Designing a nanobody against a corn snake S100 protein

The target is an S100-A1-like protein from the corn snake, Pantherophis guttatus, and the binder is a nanobody of 116 residues.

Target sequence: MPRQLERAMEIIINVFHQYSSKGGDKDKLSKKELKELLQKELGLETQKYPEGVDKIMRDLDQNGDGQVSFQEFVNLAVTVLITRNPSFSEET

Starting nanobody: QVQLQESGGGLVQAGGSLRLSCVASGRTDDLDTNVWFRQAPGKERKFVAAIIDGLLMYAESVKGRFTISRDNAKNTVHLQMNSLKPEDTAVYYCHSRRRFGLNSYWGKGTQVTVSS

The predicted pose of the binder on its target:
Amino acid sequence: MPRQLERAMEIIINVFHQYSSKGGDKDKLSKKELKELLQKELGLETQKYPEGVDKIMRDLDQNGDGQVSFQEFVNLAVTVLITRNPSFSEET
Amino acid sequence: QVQLQESGGGLVQAGGSLRLSCVASGRTDDLDTNVWFRQAPGKERKFVAAIIDGLLMYAESVKGRFTISRDNAKNTVHLQMNSLKPEDTAVYYCHSRRRFGLNSYWGKGTQVTVSS
Repeated sequence: MPRQLERAMEIIINVFHQYSSKGGDKDKLSKKELKELLQKELGLETQKYPEGVDKIMRDLDQNGDGQVSFQEFVNLAVTVLITRNPSFSEET
Repeated sequence: QVQLQESGGGLVQAGGSLRLSCVASGRTDDLDTNVWFRQAPGKERKFVAAIIDGLLMYAESVKGRFTISRDNAKNTVHLQMNSLKPEDTAVYYCHSRRRFGLNSYWGKGTQVTVSS
């Protein structure tokens, strides 16, 4: 039986692949797949003007291939977690 | 290095609206995360809304009533608060953060009071 943290990591990987496997590169998120994941799984909205997903893609896509790796996605997810929790915002 | 100043608080009747502003000055070019928190008397500080790059996030209690926005030309973040309720009474704090970093900044807060 996986340890609790291992189970949590497997859930994150499974959710990522649920969206990345829909087309294109099965191990990376397209812009469309990233937007769907953020909206459905994290309840996030995106700015309509200027298109918020375009800015996020530019900032996350370190190798410029137009897609988001698992590592890049996790980086964004950590930012969302930190932003929502005042305890992480108390350290100035 | 960065100073944040809130404005727009005040007294309003239930059902009314207020628009809060947070102006950033200093090294603001990589502040891509902007957050509003609020703190009611005797309570802990709570998350209200955030812009994270191009993403928008709202606490469930304010979704549909509050709108966060940013004017990059003026380095200003706004919180439009509609359909205000007495439970929205709090000091509202502006908070800004550099992308995935420990550098974060707080304003001094602005009081919002919603009377019944």

Numbering runs sequentially along each chain, not by an antibody scheme. The site combines a largely nonpolar helical surface, including the target's Leu38, Ile56, Leu76, Val80 and Thr83, with a loop around Glu45. The charged Lys55, Asp59 and Arg84 lie close by. All structures and effects on binding here are computed predictions, not measurements. Each mutant is compared with the baseline, the best design up to that point.

The first mutant swaps the binder's Leu55 and Leu56, both in CDR2, to Ile. It is expected to be a weaker binder. Position 55 still meets the target's Leu44 and Ile56 but loses Leu38 and Leu76. Position 56 gives up its backbone hydrogen bond to the target's Glu45 and lies against Tyr49 instead. Isoleucine branches closer to the backbone than leucine, so shape probably matters here, though either swap could be responsible.

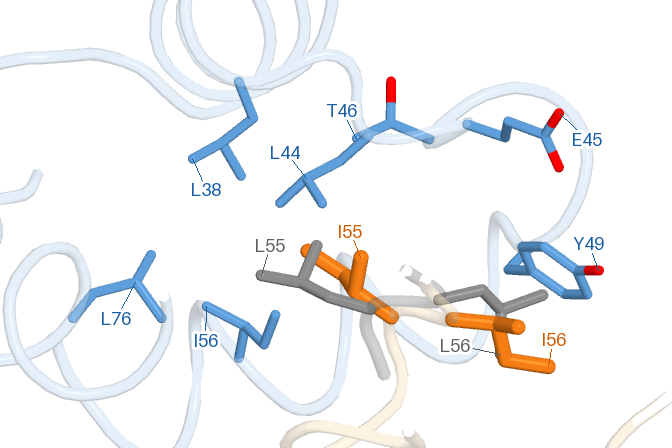
Leu55 and Leu56 to Ile near the target's Leu38, Leu44, Glu45 and Tyr49, with old side chains gray, new ones orange and target residues blue. Here and below, any dashes link polar atoms that lie close in one sampled model; some don't hold up in repeat predictions, and the text doesn't count them.

Swapping Met57 to Ser in CDR2 and Arg99 to Asn in CDR3 gives what is expected to be a stronger binder. Serine trades methionine's contacts with the target's Leu44, Val80, Thr83 and Arg84 for a hydrogen bond to Arg84. Asparagine loses a salt bridge to the target's Asp59 but removes a positive charge near Lys55, and the binder's Phe100 now reaches the target's Asn75. Either swap may supply the gain, and both enter the baseline.

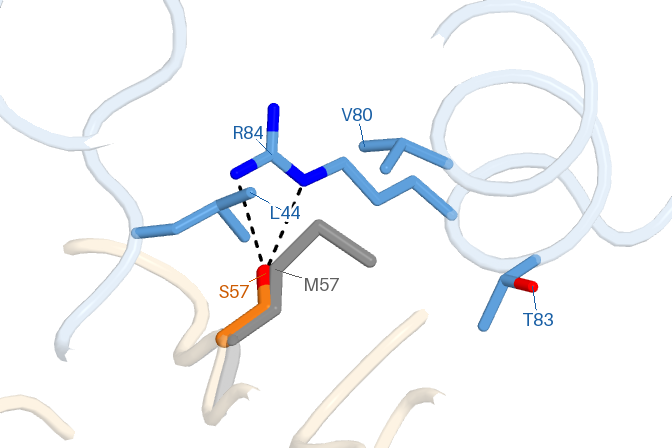
Met57 to Ser, with the target's Leu44, Val80, Thr83 and Arg84.

With Phe100 to Trp in CDR3, predicted binding is about the same. The larger ring keeps the target's Leu60, Asn75 and Thr79 and adds Leu76. There seems to be room for it but no reward, so phenylalanine stays.

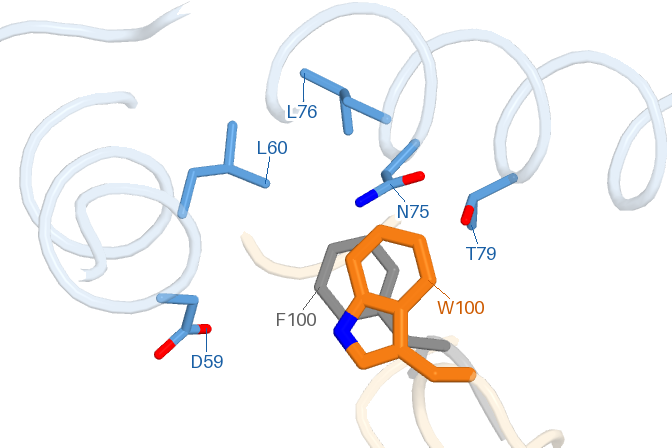
Phe100 to Trp, with the target's Leu60, Asn75, Leu76 and Thr79.

Ile52 to Asn in CDR2, together with Phe100 to Gly, is expected to make a far weaker binder. The model cannot place this mutant reliably, so its contacts are unknown. Isoleucine had covered the target's Val80 and Thr83, and phenylalanine Leu60, Asn75 and Thr79. Removing both greasy side chains plausibly leaves too little to seat the nanobody.

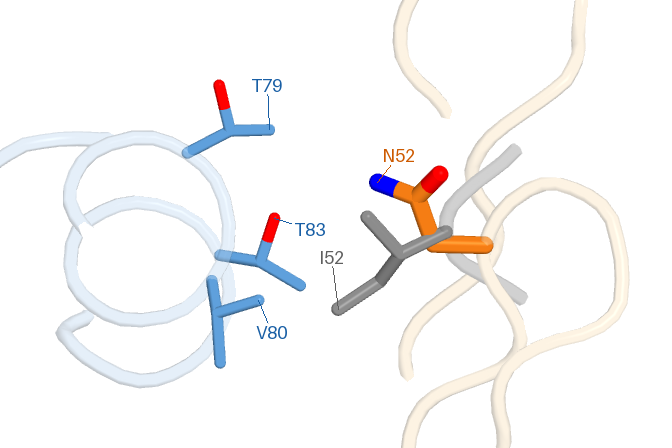
Ile52 to Asn, with the target's Thr79, Val80 and Thr83.

A weaker binder is expected from Leu56 to Thr. The backbone hydrogen bond to the target's Glu45 survives, but side-chain contact moves from Glu45 to Tyr49, and the binder's Leu55 slips off the target's Leu38. Threonine, like isoleucine, branches near the backbone, which may suit this position poorly.

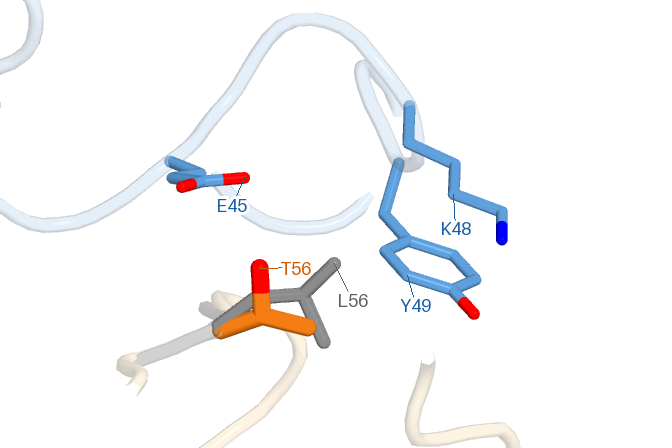
Leu56 to Thr, with the target's Glu45, Lys48 and Tyr49.

The next mutant pairs Val35 to Leu in CDR1 with Tyr105 to Asp in CDR3, and is expected to be a far weaker binder. Position 35 touches the target's Thr83 either way, and position 105 has no lasting contact. Elsewhere, the binder's Asp32 loses its salt bridge to the target's Lys55, and Phe100 leaves Asn75. The swapped residues' own contacts do not explain so large a drop.

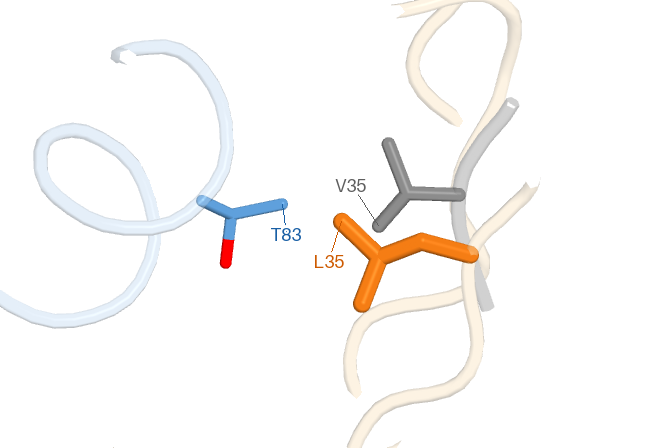
Val35 to Leu, with the target's Thr83.

Asp32 to Trp in CDR1 plus Arg97 to Val in CDR3 is expected to yield a weaker binder. Tryptophan rests on the target's Thr79, replacing an aspartate that paired with Lys55 but sat near the like-charged Asp59. Valine loses arginine's light contact with the target's Ile82 and Thr83. The new ring apparently cannot make up for what the two swaps remove.

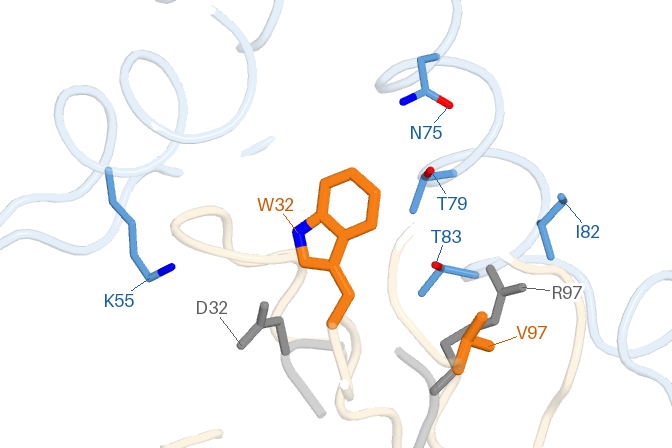
Asp32 to Trp and Arg97 to Val, with the target's Lys55, Thr79, Ile82 and Thr83.

When Ser57 goes to His and Tyr58 to Phe in CDR2, the expectation is a weaker binder. Histidine keeps a hydrogen bond to the target's Arg84, adds one to the backbone of Gly43 and leans on Leu44. Phenylalanine meets the target's Glu45 as tyrosine did. The richer contacts do not account for the loss, which might come from bulk at 57 or the missing hydroxyl at 58.

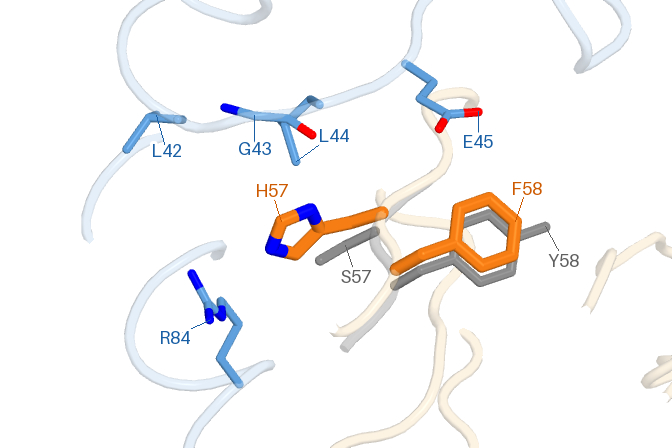
Ser57 to His and Tyr58 to Phe, with the target's Gly43, Leu44, Glu45 and Arg84.

Asp53 to Tyr and Ser57 to Tyr, both in CDR2, are expected to produce a far weaker binder. No dependable complex emerges. Aspartate had lain against the target's Lys55 and Ile56, and serine had bonded to Arg84, so large rings may crowd one or both places.

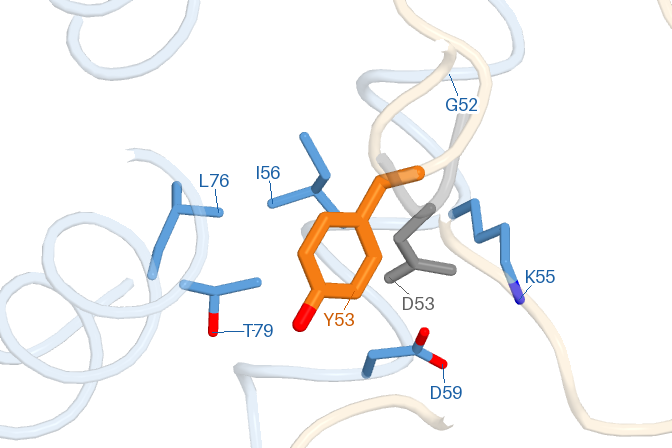
Asp53 to Tyr, with the target's Lys55, Ile56 and Asp59.

Gly54 to Ala in CDR2 leaves predicted binding essentially unchanged. Glycine only grazed the target, whereas alanine meets Gly52, Lys55 and Ile56 and makes a backbone hydrogen bond to Gln47. Meanwhile the binder's Asp32 and Asp53 each lose a contact with the target's Lys55. Gains and losses may cancel, and glycine stays.

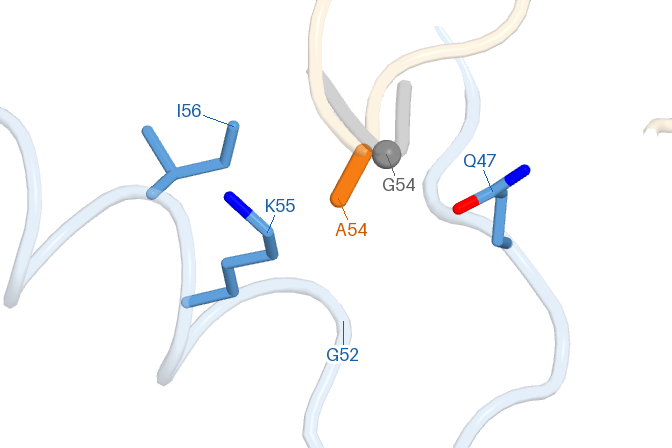
Gly54 to Ala, with the target's Gln47, Gly52, Lys55 and Ile56.

Asn99 to Gly is expected to be neither a stronger nor a weaker binder. Asparagine only brushed the target's Asp59 and Thr79, and glycine makes no lasting contact. The asparagine side chain therefore seems to contribute little, though the baseline keeps it.

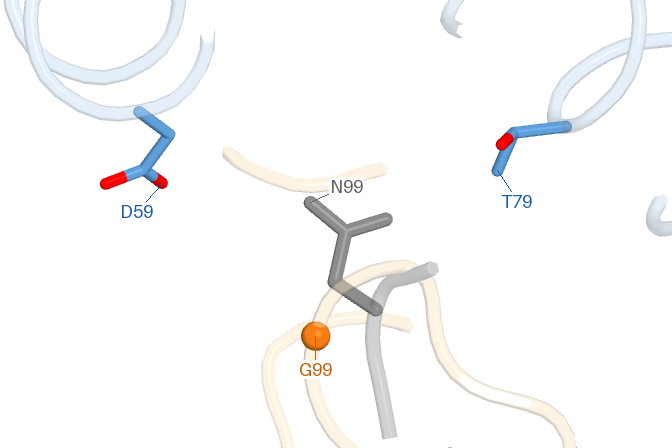
Asn99 to Gly, with the target's Asp59 and Thr79.

Ile51 to Tyr in CDR2 is expected to be a stronger binder. Isoleucine made no regular contact, but tyrosine lies against the target's Tyr49, which also gains a backbone hydrogen bond with the binder's framework Arg70. Aromatic side chains often pack well together, and this pairing appears to outweigh the binder's Leu55 losing the target's Leu38. Tyr51 joins the baseline.

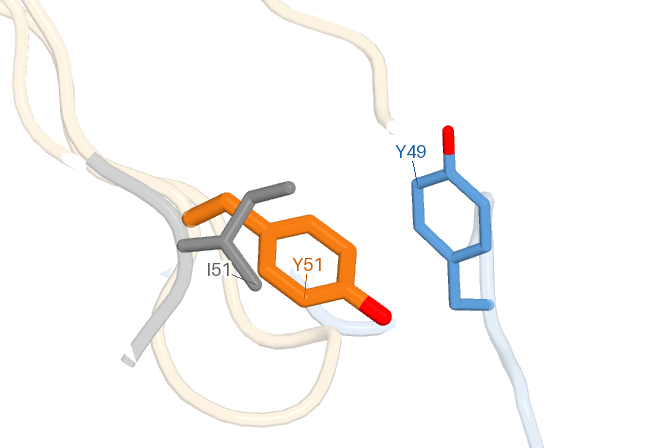
Ile51 to Tyr, with the target's Tyr49.

From Thr33 to Ile in CDR1 and Asp53 to Gly, a stronger binder is expected. Isoleucine settles against the target's Thr83, which threonine scarcely reached. Glycine gives up a salt bridge to the target's Lys55 but removes a negative charge near Asp59. The binder's Leu55 regains Leu38, while Phe100 loses Leu60. Better nonpolar fit and less repulsion are both plausible causes, and the swaps are carried forward together.

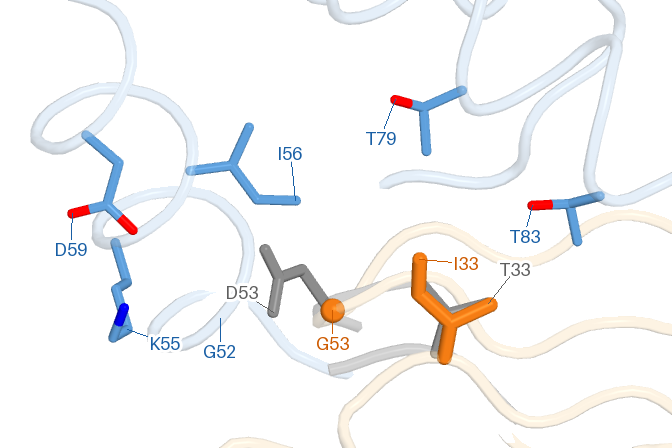
Thr33 to Ile and Asp53 to Gly, with the target's Lys55, Ile56, Asp59 and Thr83.

Returning Asn99 to Arg is expected to give a far weaker binder. Arginine restores the salt bridge to the target's Asp59, but the binder's Tyr51 and Arg70 lose the target's Tyr49, and Leu56 loses Lys48. The long, charged side chain may shift the nanobody at the expense of its hold on that loop.

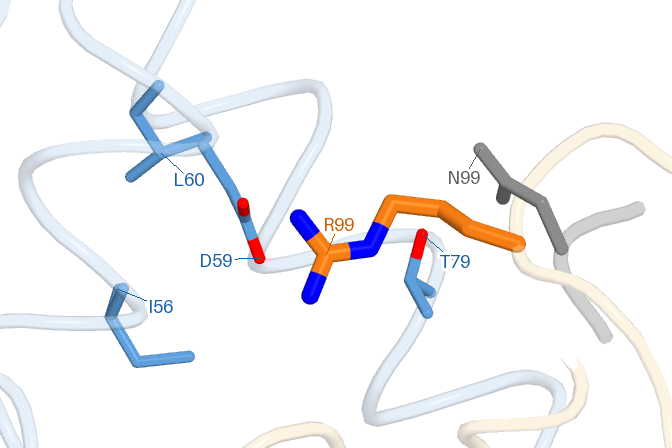
Asn99 to Arg, with the target's Ile56, Asp59, Leu60 and Thr79.

Combining Asp30 to Gly in CDR1 with Asn99 to Arg is expected to make a far weaker binder. Position 30 stays clear of the target, and arginine now only skims Asp59, Leu60 and Thr79. The binder's Tyr51 moves from the target's Tyr49 to Gln47, and Leu56 again loses Lys48. This resembles the disruption seen with arginine alone.

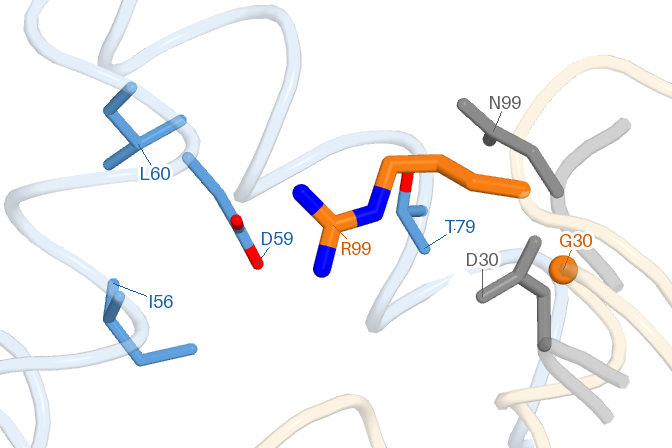
Asn99 to Arg and Asp30 to Gly, with the target's Ile56, Asp59, Leu60 and Thr79.

Asp30 to Gly by itself is expected to be a weaker binder. Neither residue holds on to the target, and the binder's Asp32 even gains a salt bridge to the target's Lys55. The contacts leave this unexplained, although glycine could loosen CDR1.

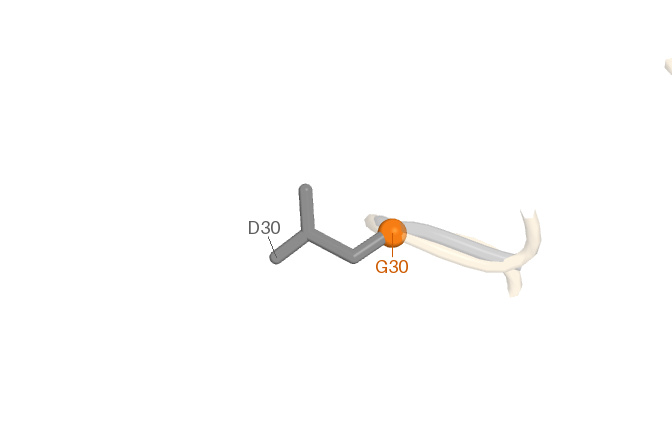
Asp30 to Gly, with no target residue close enough to be drawn.

The best design overall carries Thr33 to Ile, Ile51 to Tyr, Asp53 to Gly, Met57 to Ser and Arg99 to Asn. It is expected to be a far stronger binder than the start, and its interface is modelled with confidence.

Final nanobody: QVQLQESGGGLVQAGGSLRLSCVASGRTDDLDINVWFRQAPGKERKFVAAYIGGLLSYAESVKGRFTISRDNAKNTVHLQMNSLKPEDTAVYYCHSRRNFGLNSYWGKGTQVTVSS

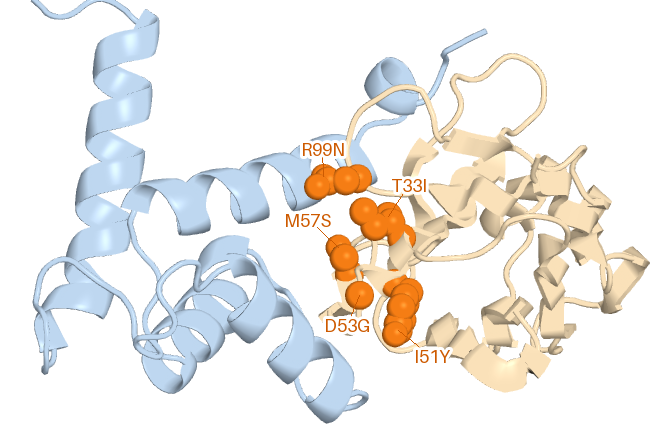
The final complex, with the target pale blue, the binder pale orange and side chains that differ from the start as orange spheres.

For this target, the predictions favor nonpolar side chains over the helices: the binder's Leu55 against the target's Leu38, Ile56 and Leu76, Ile52 against Val80 and Thr83, and Ile33 against Thr83. At the target's loop, they favor an aromatic Tyr51 meeting Tyr49, and Leu56 with its backbone bonded to Glu45. The binder's framework Phe37, Phe47 and Trp106 rest on the target's Pro86, Arg84 and Ser89, while Ser57, His95 and Arg97 hydrogen-bond to Arg84, Ser89 and Thr83.

Small, uncharged residues appear to suit binder positions 53, 57 and 99, and either Phe or Trp serves at 100. The predictions argue against Arg at 99, Gly at 30 and Thr at 56, and, on the evidence of paired swaps only, against Ile at 55 and 56, rings at 53 and 57, and stripping the nonpolar side chains from 52 and 100. They give little reason to chase salt bridges to the target's Lys55 or Asp59, since the best design does without them.